Nanobody design against a clostridial DUF2004 protein

The target is a DUF2004 domain-containing protein from Clostridia.

Target sequence: MNITEILNILDENNLSEIEELRSEEDLLLVKFYFDFDEDVLNAAKAYANEESDYEFESIEWIKEYFIPYLYDFANDEVLSIIEEIVDELDVSGEIMAFQMDSNNSNYVQFMALFTNGLDDITIEEVVKDFI

Starting nanobody, numbered sequentially rather than by an antibody scheme: QVQLQESGGGLVQAGESLRLSCAASGGTLTAYNMGWFRQAPGKEREFVASITAVFGRTYAMDFVKGRFTISRDNSKNTLYLQMNSLKPEDTAVYYCAAASPGSVYRSESAYAYWGQGTQVTVSS

In silico complex, binder last:
Amino acid sequence: MNITEILNILDENNLSEIEELRSEEDLLLVKFYFDFDEDVLNAAKAYANEESDYEFESIEWIKEYFIPYLYDFANDEVLSIIEEIVDELDVSGEIMAFQMDSNNSNYVQFMALFTNGLDDITIEEVVKDFI
Amino acid sequence: QVQLQESGGGLVQAGESLRLSCAASGGTLTAYNMGWFRQAPGKEREFVASITAVFGRTYAMDFVKGRFTISRDNSKNTLYLQMNSLKPEDTAVYYCAAASPGSVYRSESAYAYWGQGTQVTVSS
């Protein structure tokens, strides 16, 4: 498995603070962050205002609309990058997003698991040692 | 805390169609990644299809691809599974489930909230 090229693709797609947590010939677990820019934060606010009857920045507005928008946006962007790696390098890839800090909605932390020929290994099993 | 209730199961003949519904209460459906699972007699529960929280990307396993379609109606707070060209192998209890955003798409362990299930029986 070409671990160096996996890491290069992650870096070229502006994922930040990329850290190898476990690195073996046919298994790579990495941690990184997806950072929201102001345009995305404003889009999440517009979605929450448009789609909900809750008051701006109420608990329900944040929990049921604003935060789910940000997670789903981050998942879509990160999964698109993972799919590029999977297709180009003929590997398997999984992602896991972590709970956002209640005081900081500017990023989502991810872990990604890349494998080659390891059909019985899941990201949930591998990440246990690191959470 | 979201609560989920499936309906629409029943007995049908091979080649027929069914539409399953999953009504959500106590939470907004678009706050969760939603999935359908099934459990045939004597087998482990298996992932069927999922839809992402806000942008609605869908995934389905190869064994149902082109036959089953996951969808939702946000105004009714309801998830659906349209099942076409049913086969006897599709006989199972079908469950809807909800996961917090950012969970692994196909893993049962990512889903925190589950319905009680609805029986689908396909006769040959």
């Amino acid at each position: 498995m070409n671990i160096t090229e996996i890491l290069n693709i992650l870096d070229e797609n502006n994922l930040s603070e990329i850290e190898e947590l476990r690195s073996e010939e046919d298994l790579l677990l990495v941690k990184f962050y997806f950072d929201f820019d102001e345009d995305v934060l404003n889009a999440a606010k517009a979605y929450a205002n448009e789609e909900s009857d809750y008051e701006f920045e109420s608990i329900e507005w944040i929990k049921e609309y604003f935060i789910p928008y940000l997670y789903d946006f981050a998942n879509d962007e990160v999964l698109s990058i993972i799919e590029e790696i999977v297709d180009e390098l003929d590997v398997s890839g999984e992602i896991m997003a972590f709970q956002m800090d209640s005081n900081n909605s500017n990023y989502v932390q991810f872990m990604a698991l890349f494998t080659n020929g390891l059909d019985d290994i899941t990201i949930e099993e591998v990440v246990k040692d690191f959470i | 805390q979201v609560q989920l209730q499936e309906s629409g199961g029943g007995l049908v003949q091979a080649g027929e169609s069914l539409r399953l519904s999953c009504a959500a209460s106590g939470g907004t459906l678009t706050a969760y990644n939603m999935g359908w699972f099934r459990q045939a007699p004597g087998k482990e529960r298996e992932f069927v299809a999922s839809i992402t929280a806000v942008f609605g990307r869908t995934y389905a396993m190869d064994f149902v691809k082109g036959r089953f379609t996951i969808s939702r109606d946000n105004s009714k707070n309801t998830l659906y599974l349209q099942m076409n060209s049913l086969k006897p192998e599709d006989t199972a209890v079908y469950y809807c489930a909800a996961a917090s955003p950012g969970s692994v798409y196909r893993s049962e362990s990512a889903y925190a909230y589950w319905g009680q299930g609805t029986q689908v029986t396909v006769s040959s």

Every structure and every effect on binding described here comes from calculation, and none has been measured.

The first mutant changes Thr28 to Ile in the binder's CDR1, where the threonine hydrogen-bonds to target Glu64 and rests against it. The replacement is predicted to improve binding and becomes the baseline. Ile28 gives up the hydrogen bond but lies against both Glu64 and the neighboring target Tyr65. Nonpolar contact with this stretch of helix seems to be worth more than the hydroxyl's bond.

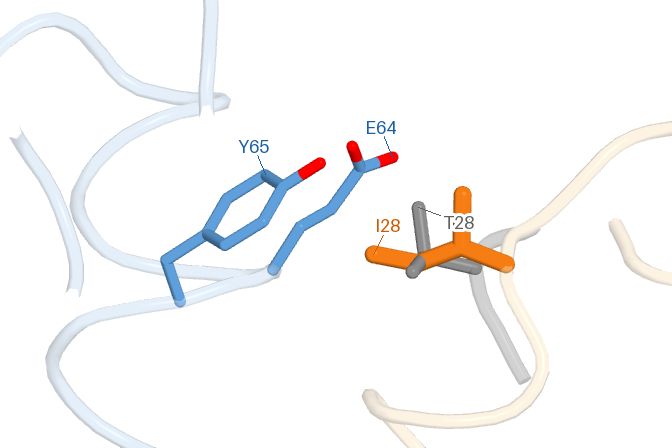
Thr28 to Ile beside target Glu64 and Tyr65, with the old side chain in gray, the new one in orange and target residues in blue. Dashes in these pictures mark polar contacts in a single prediction; only those that persist from model to model count as bonds in the text.

Asn33 to Ser alters a CDR1 residue that only grazes target Asp72. The mutant scores about level with the baseline, so Asn33 stays. Ser33 makes no lasting contact with the target. Elsewhere, the backbone of binder Ala53 gains a hydrogen bond to Asp72, while binder Val104 and Ser107 lose their contacts with target Met96 and Glu124, respectively. The gain and the losses may roughly cancel.

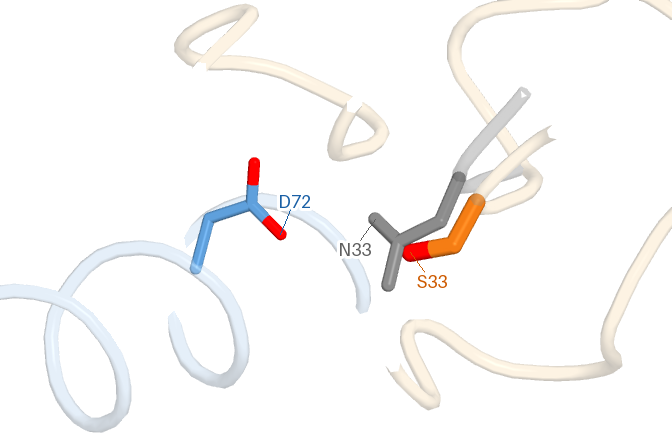
Asn33 to Ser, shown with target Asp72.

The next mutant pairs Ala31 to Val in CDR1 with Arg106 to Gln in CDR3. Ala31 sits against target Glu64, and Arg106 forms a salt bridge with target Glu94. The pair is strongly disfavored by the calculation and is dropped. No reliable bound arrangement emerges. Valine may crowd the helix, and neutral glutamine cannot make a salt bridge, but the two effects cannot be separated.

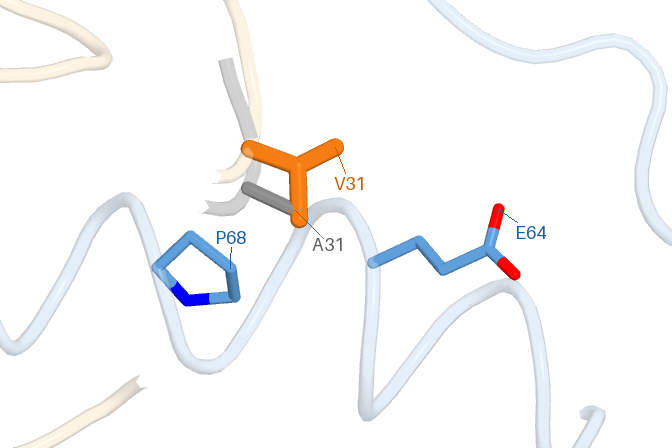
Ala31 to Val, shown with target Glu64 and Pro68.

Ile28 to His puts a polar ring in place of the binder side chain that lies along target Glu64 and Tyr65. This mutant scores below the baseline, and isoleucine remains. His28 still touches Tyr65 but no longer Glu64, which suggests that a flat ring covers the two residues less well than a branched aliphatic group.

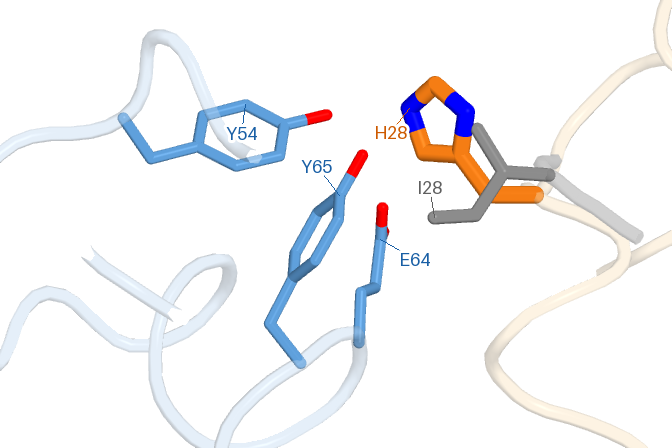
Ile28 to His, shown with target Tyr54, Glu64 and Tyr65.

In CDR2, Val54 to Met lengthens a binder side chain nestled among target Tyr47, Pro68, Tyr69 and Asp72, at a position whose backbone also hydrogen-bonds to Asp72. The replacement is predicted to impair binding severely and is not kept. The nanobody can no longer be placed on the target with confidence. A plausible reason is that this largely aromatic hollow fits compact valine and has no room for a longer chain.

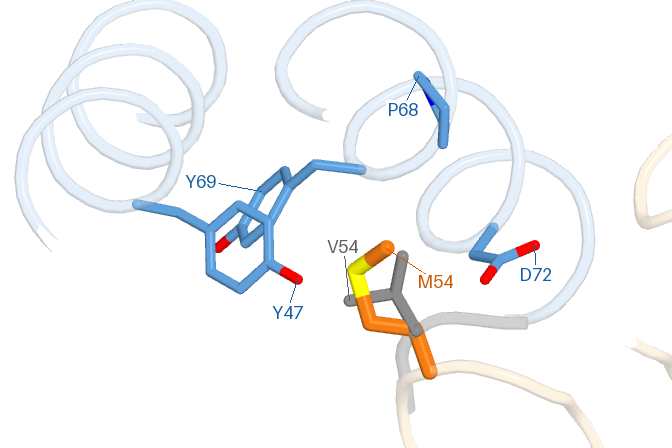
Val54 to Met among target Tyr47, Pro68, Tyr69 and Asp72.

Phe55 to Arg changes the adjacent binder residue, whose ring lies against target Tyr69, Asp72 and Phe73 while its backbone hydrogen-bonds to Asp72. The mutant scores far below the baseline, so Phe55 stays. Its modelled position is too uncertain to assign contacts. Although acidic target residues are close by, a positive charge apparently cannot substitute for a ring seated against two other aromatic rings.

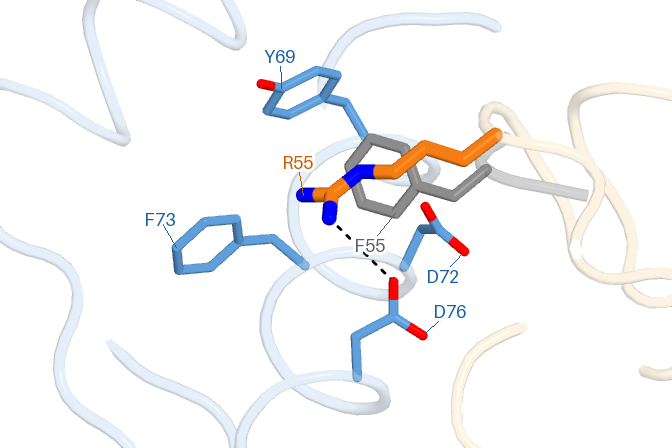
Phe55 to Arg, shown with target Tyr69, Asp72, Phe73 and Asp76.

Two CDR3 replacements come together in Gly102 to Ala and Ser107 to Arg. Gly102 shares a backbone-to-backbone hydrogen bond with target Ala97, and Ser107 hydrogen-bonds to target Glu124. The calculation favors this mutant, and both replacements enter the baseline. Ala102 exchanges the Ala97 bond for contact with target Tyr71, while Arg107 forms salt bridges with target Glu94 and Glu124 and leans on Thr122. Binder Val104 shifts from target Met96 to Ile95, and binder Arg57 stops packing against target Asp76. A long cation spanning two carboxylates is an attractive explanation, but the new methyl group against Tyr71 may also help, and neither replacement is tested alone.

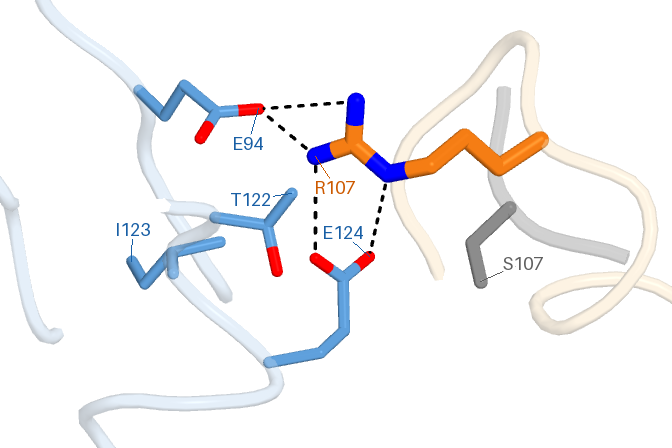
Ser107 to Arg, shown with target Glu94, Thr122, Ile123 and Glu124.

Ile28 to Trp brings a much larger side chain to the binder's contact with target Glu64 and Tyr65. It is predicted to impair binding greatly, and the baseline is unchanged. Trp28 hydrogen-bonds to target Tyr54 and Glu64 but loses the packing that isoleucine provides, while binder Arg57 settles back against target Asp76. Here again, hydrogen bonds appear to be a poor exchange for a close nonpolar fit.

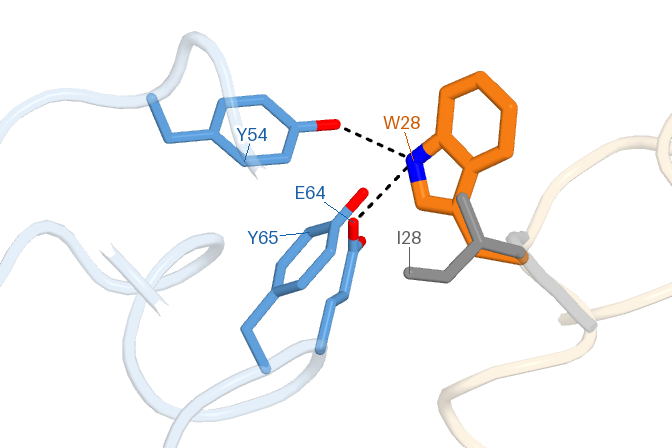
Ile28 to Trp, shown with target Tyr54, Glu64 and Tyr65.

Another mutant combines Phe55 to Tyr in CDR2 with Pro101 to Trp in CDR3. Phe55 touches target Tyr69, Asp72 and Phe73. In this baseline, Pro101 rests on target Pro68 and Tyr71, and its backbone hydrogen-bonds to Asn75. The combination scores far below the baseline and is set aside. Tyr55 keeps the contacts with Asp72 and Phe73 but trades Tyr69 for target Asp76, and Trp101 retains only Tyr71. Binder Ser103 gains a hydrogen bond to the backbone of target Ala97, while binder Val104 leaves target Ile95. Both larger residues lose contacts with the helical surface, so either could be responsible.

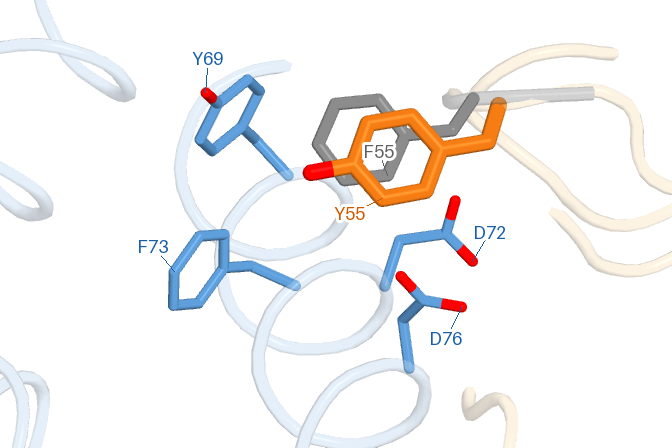
Phe55 to Tyr, made alongside Pro101 to Trp, with target Tyr69, Asp72, Phe73 and Asp76.

Tyr105 to Pro removes a CDR3 ring that only brushes target Leu79 and Ile95. Predicted binding is essentially unchanged, and the baseline keeps tyrosine. Pro105 has no persistent contact with the target, while binder Arg57 regains its packing against target Asp76. The tyrosine ring seems to contribute little in this setting.

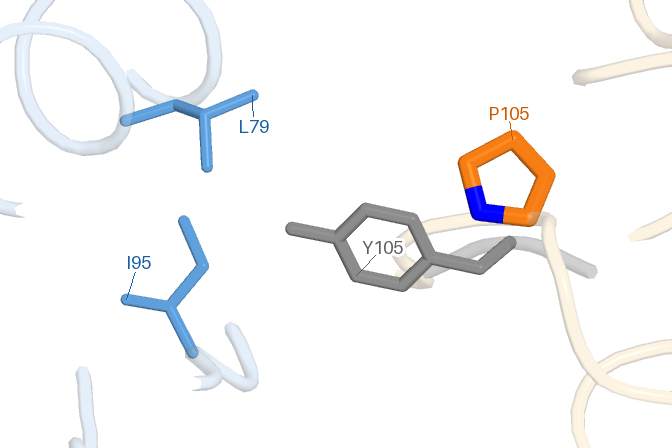
Tyr105 to Pro, shown with target Leu79 and Ile95.

Val54 to Trp places an aromatic side chain where the binder's valine meets target Tyr47, Pro68, Tyr69 and Asp72. The calculation strongly disfavors it, and valine is retained. As with methionine, no dependable model of the complex results. Both substitutes are hydrophobic and larger than valine, so limited space is the likely common cause.

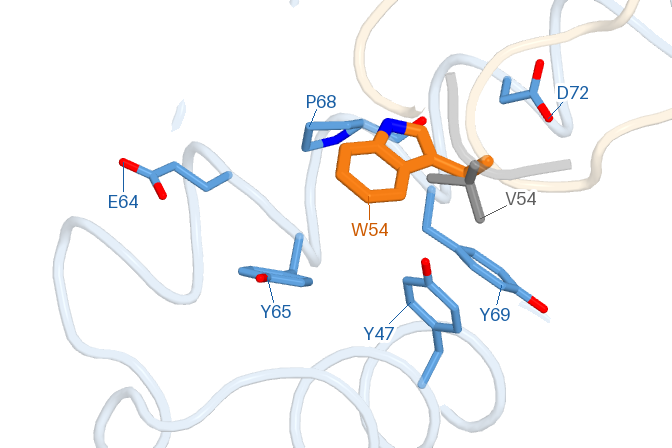
Val54 to Trp, with target residues including Tyr47, Pro68, Tyr69 and Asp72.

Ile28 to Pro is then combined with Phe55 to Tyr. The binder's isoleucine contacts target Glu64 and Tyr65, and its phenylalanine contacts target Tyr69, Asp72 and Phe73. Together the replacements are predicted to impair binding sharply, and neither is adopted. How this mutant would sit on the target is unresolved. Proline may distort CDR1, or the added hydroxyl may unsettle the ring at position 55. Both mutants containing Tyr55 fare badly, but each carries a second replacement, so tyrosine remains only a suspect.

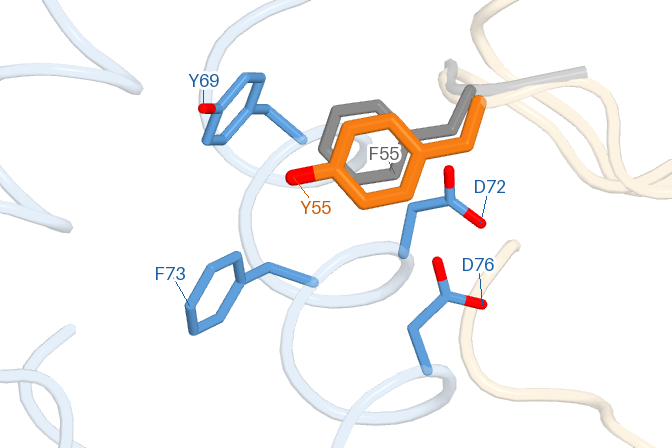
Phe55 to Tyr, made alongside Ile28 to Pro, with target Tyr69, Asp72, Phe73 and Asp76.

Val104 to Arg introduces a long, charged side chain at a CDR3 position that touches target Ile95. The mutant scores above the baseline and takes its place. Arg104 reaches the target helix, forming salt bridges with Asp72 and Asp76, hydrogen-bonding to the Asp72 backbone and lying along Asn75 and Leu79. The backbone of binder Ala102 also gains a hydrogen bond to Asn75. The two aspartates are about one helical turn apart, which probably lets one guanidinium group engage both while the rest of the side chain packs against the helix.

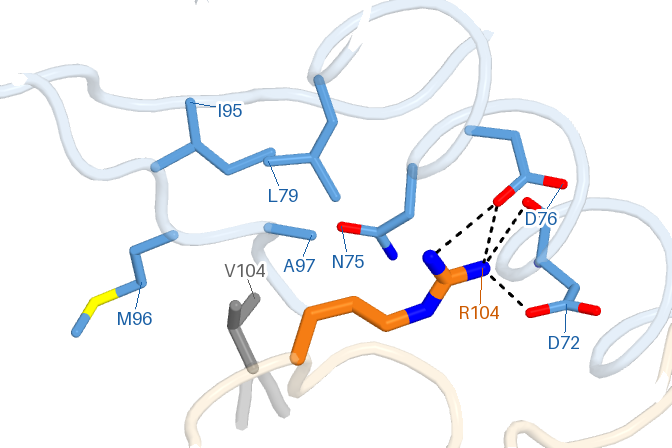
Val104 to Arg, with target residues including Asp72, Asn75, Asp76, Leu79 and Ile95.

Tyr105 to Arg adds another positive charge at the next binder position, where the tyrosine now rests against target Met96 and Ile123. This replacement is heavily disfavored by the calculation and is discarded. Arg105 finds no stable partner, and binder Arg104 loses its salt bridge and hydrogen bond to target Asp72, along with its contact with Asn75. An unpaired charge beside Arg104 may repel it or rearrange the loop that holds it.

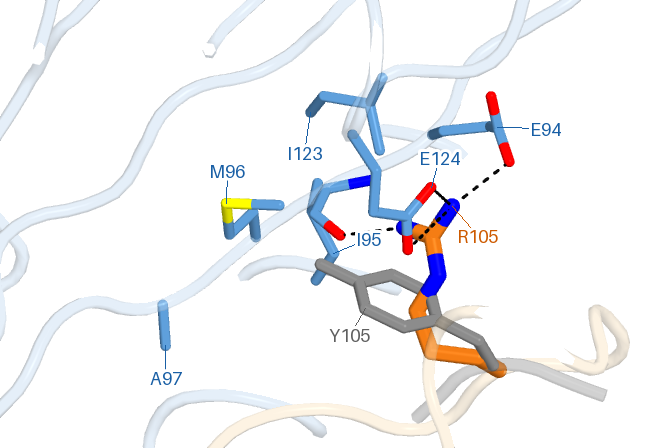
Tyr105 to Arg, with target residues including Glu94, Met96, Ile123 and Glu124.

The next pair is Ile28 to Glu and Arg104 to Leu. Binder Ile28 lies against target Glu64 and Tyr65, while binder Arg104 bridges target Asp72 and Asp76 and touches Asn75 and Leu79. The mutant scores far below the baseline, which keeps both residues. Glu28 puts a negative charge near that of Glu64. Leu104 preserves the contacts with Asn75 and Leu79 but loses the bonds to the aspartates, and binder Ala102 loses its hydrogen bond to Asn75. Repulsion at one site and lost attraction at the other probably both count, in unknown proportions.

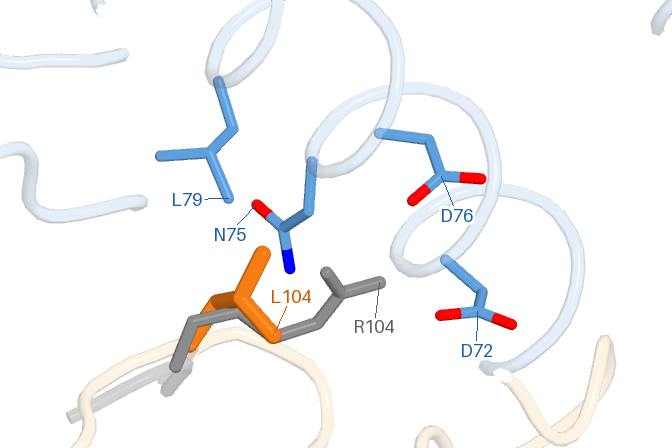
Arg104 to Leu, shown with target Asp72, Asn75, Asp76 and Leu79.

Tyr105 to Ser puts a small polar group in place of the binder ring that contacts target Met96 and Ile123. It is predicted to improve binding and joins the baseline. Ser105 makes only a glancing contact with target Glu124, so the contacts do not explain the gain. Given that proline is tolerated and arginine is not, a small uncharged residue may simply leave the loop freer to position its neighbors.

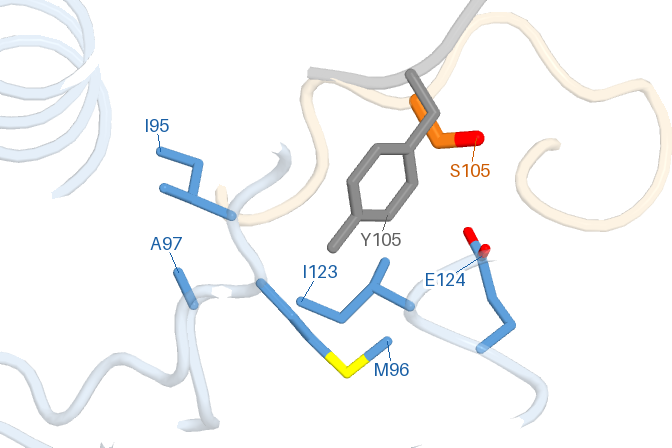
Tyr105 to Ser, with target residues including Met96, Ile123 and Glu124.

Phe55 to Ile substitutes a branched aliphatic side chain for the binder ring against target Tyr69, Asp72 and Phe73. The calculation disfavors this mutant by a wide margin, and Phe55 stays. No trustworthy binding geometry is found. Hydrophobic character alone appears insufficient here, and the flat shape of the phenyl ring probably matters.

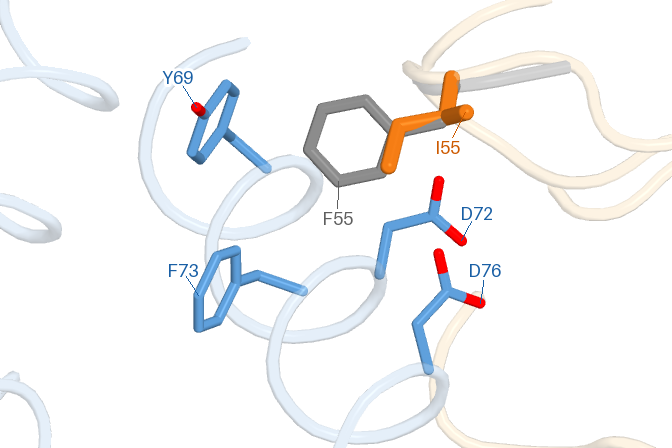
Phe55 to Ile, laid onto the baseline's pose, with target Tyr69, Asp72, Phe73 and Asp76.

The best design overall carries Thr28 to Ile, Gly102 to Ala, Val104 to Arg, Tyr105 to Ser and Ser107 to Arg. It scores far above the starting nanobody, and its interface is modelled with confidence.

Final sequence: QVQLQESGGGLVQAGESLRLSCAASGGILTAYNMGWFRQAPGKEREFVASITAVFGRTYAMDFVKGRFTISRDNSKNTLYLQMNSLKPEDTAVYYCAAASPASRSRRESAYAYWGQGTQVTVSS

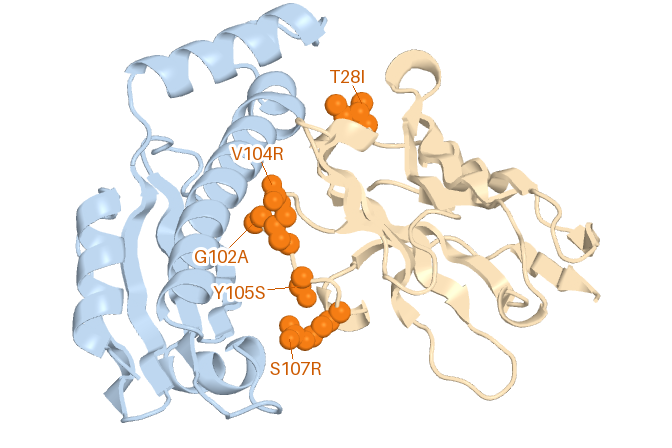
The whole final complex, with the target in pale blue, the binder in pale orange and the side chains that differ from the start as orange spheres.

Against this target, the predictions favor closely fitted nonpolar side chains on the helical surface. Binder position 28 does best with isoleucine against target Glu64 and Tyr65, with binder Ala31 also resting on Glu64. Position 54 suits compact valine among target Tyr47, Pro68 and Tyr69, and position 55 suits phenylalanine against target Tyr69 and Phe73, with both backbones bonded to target Asp72. In CDR3, Pro101 and Ala102 cover target Tyr71, although their individual contributions are not isolated.

The predictions also favor arginine where it can reach a pair of carboxylates. Binder Arg104 engages target Asp72 and Asp76, joined at Asp76 by binder Arg57. Binder Arg107, introduced together with Ala102, engages target Glu94 and Glu124. Position 105 needs little target contact and does best with small, neutral serine. The choices to avoid, by the same calculations, are larger side chains at 54, loss of the aromatic ring at 55, histidine, tryptophan and probably an acid at 28, and positive charge that has no partner, as at 105.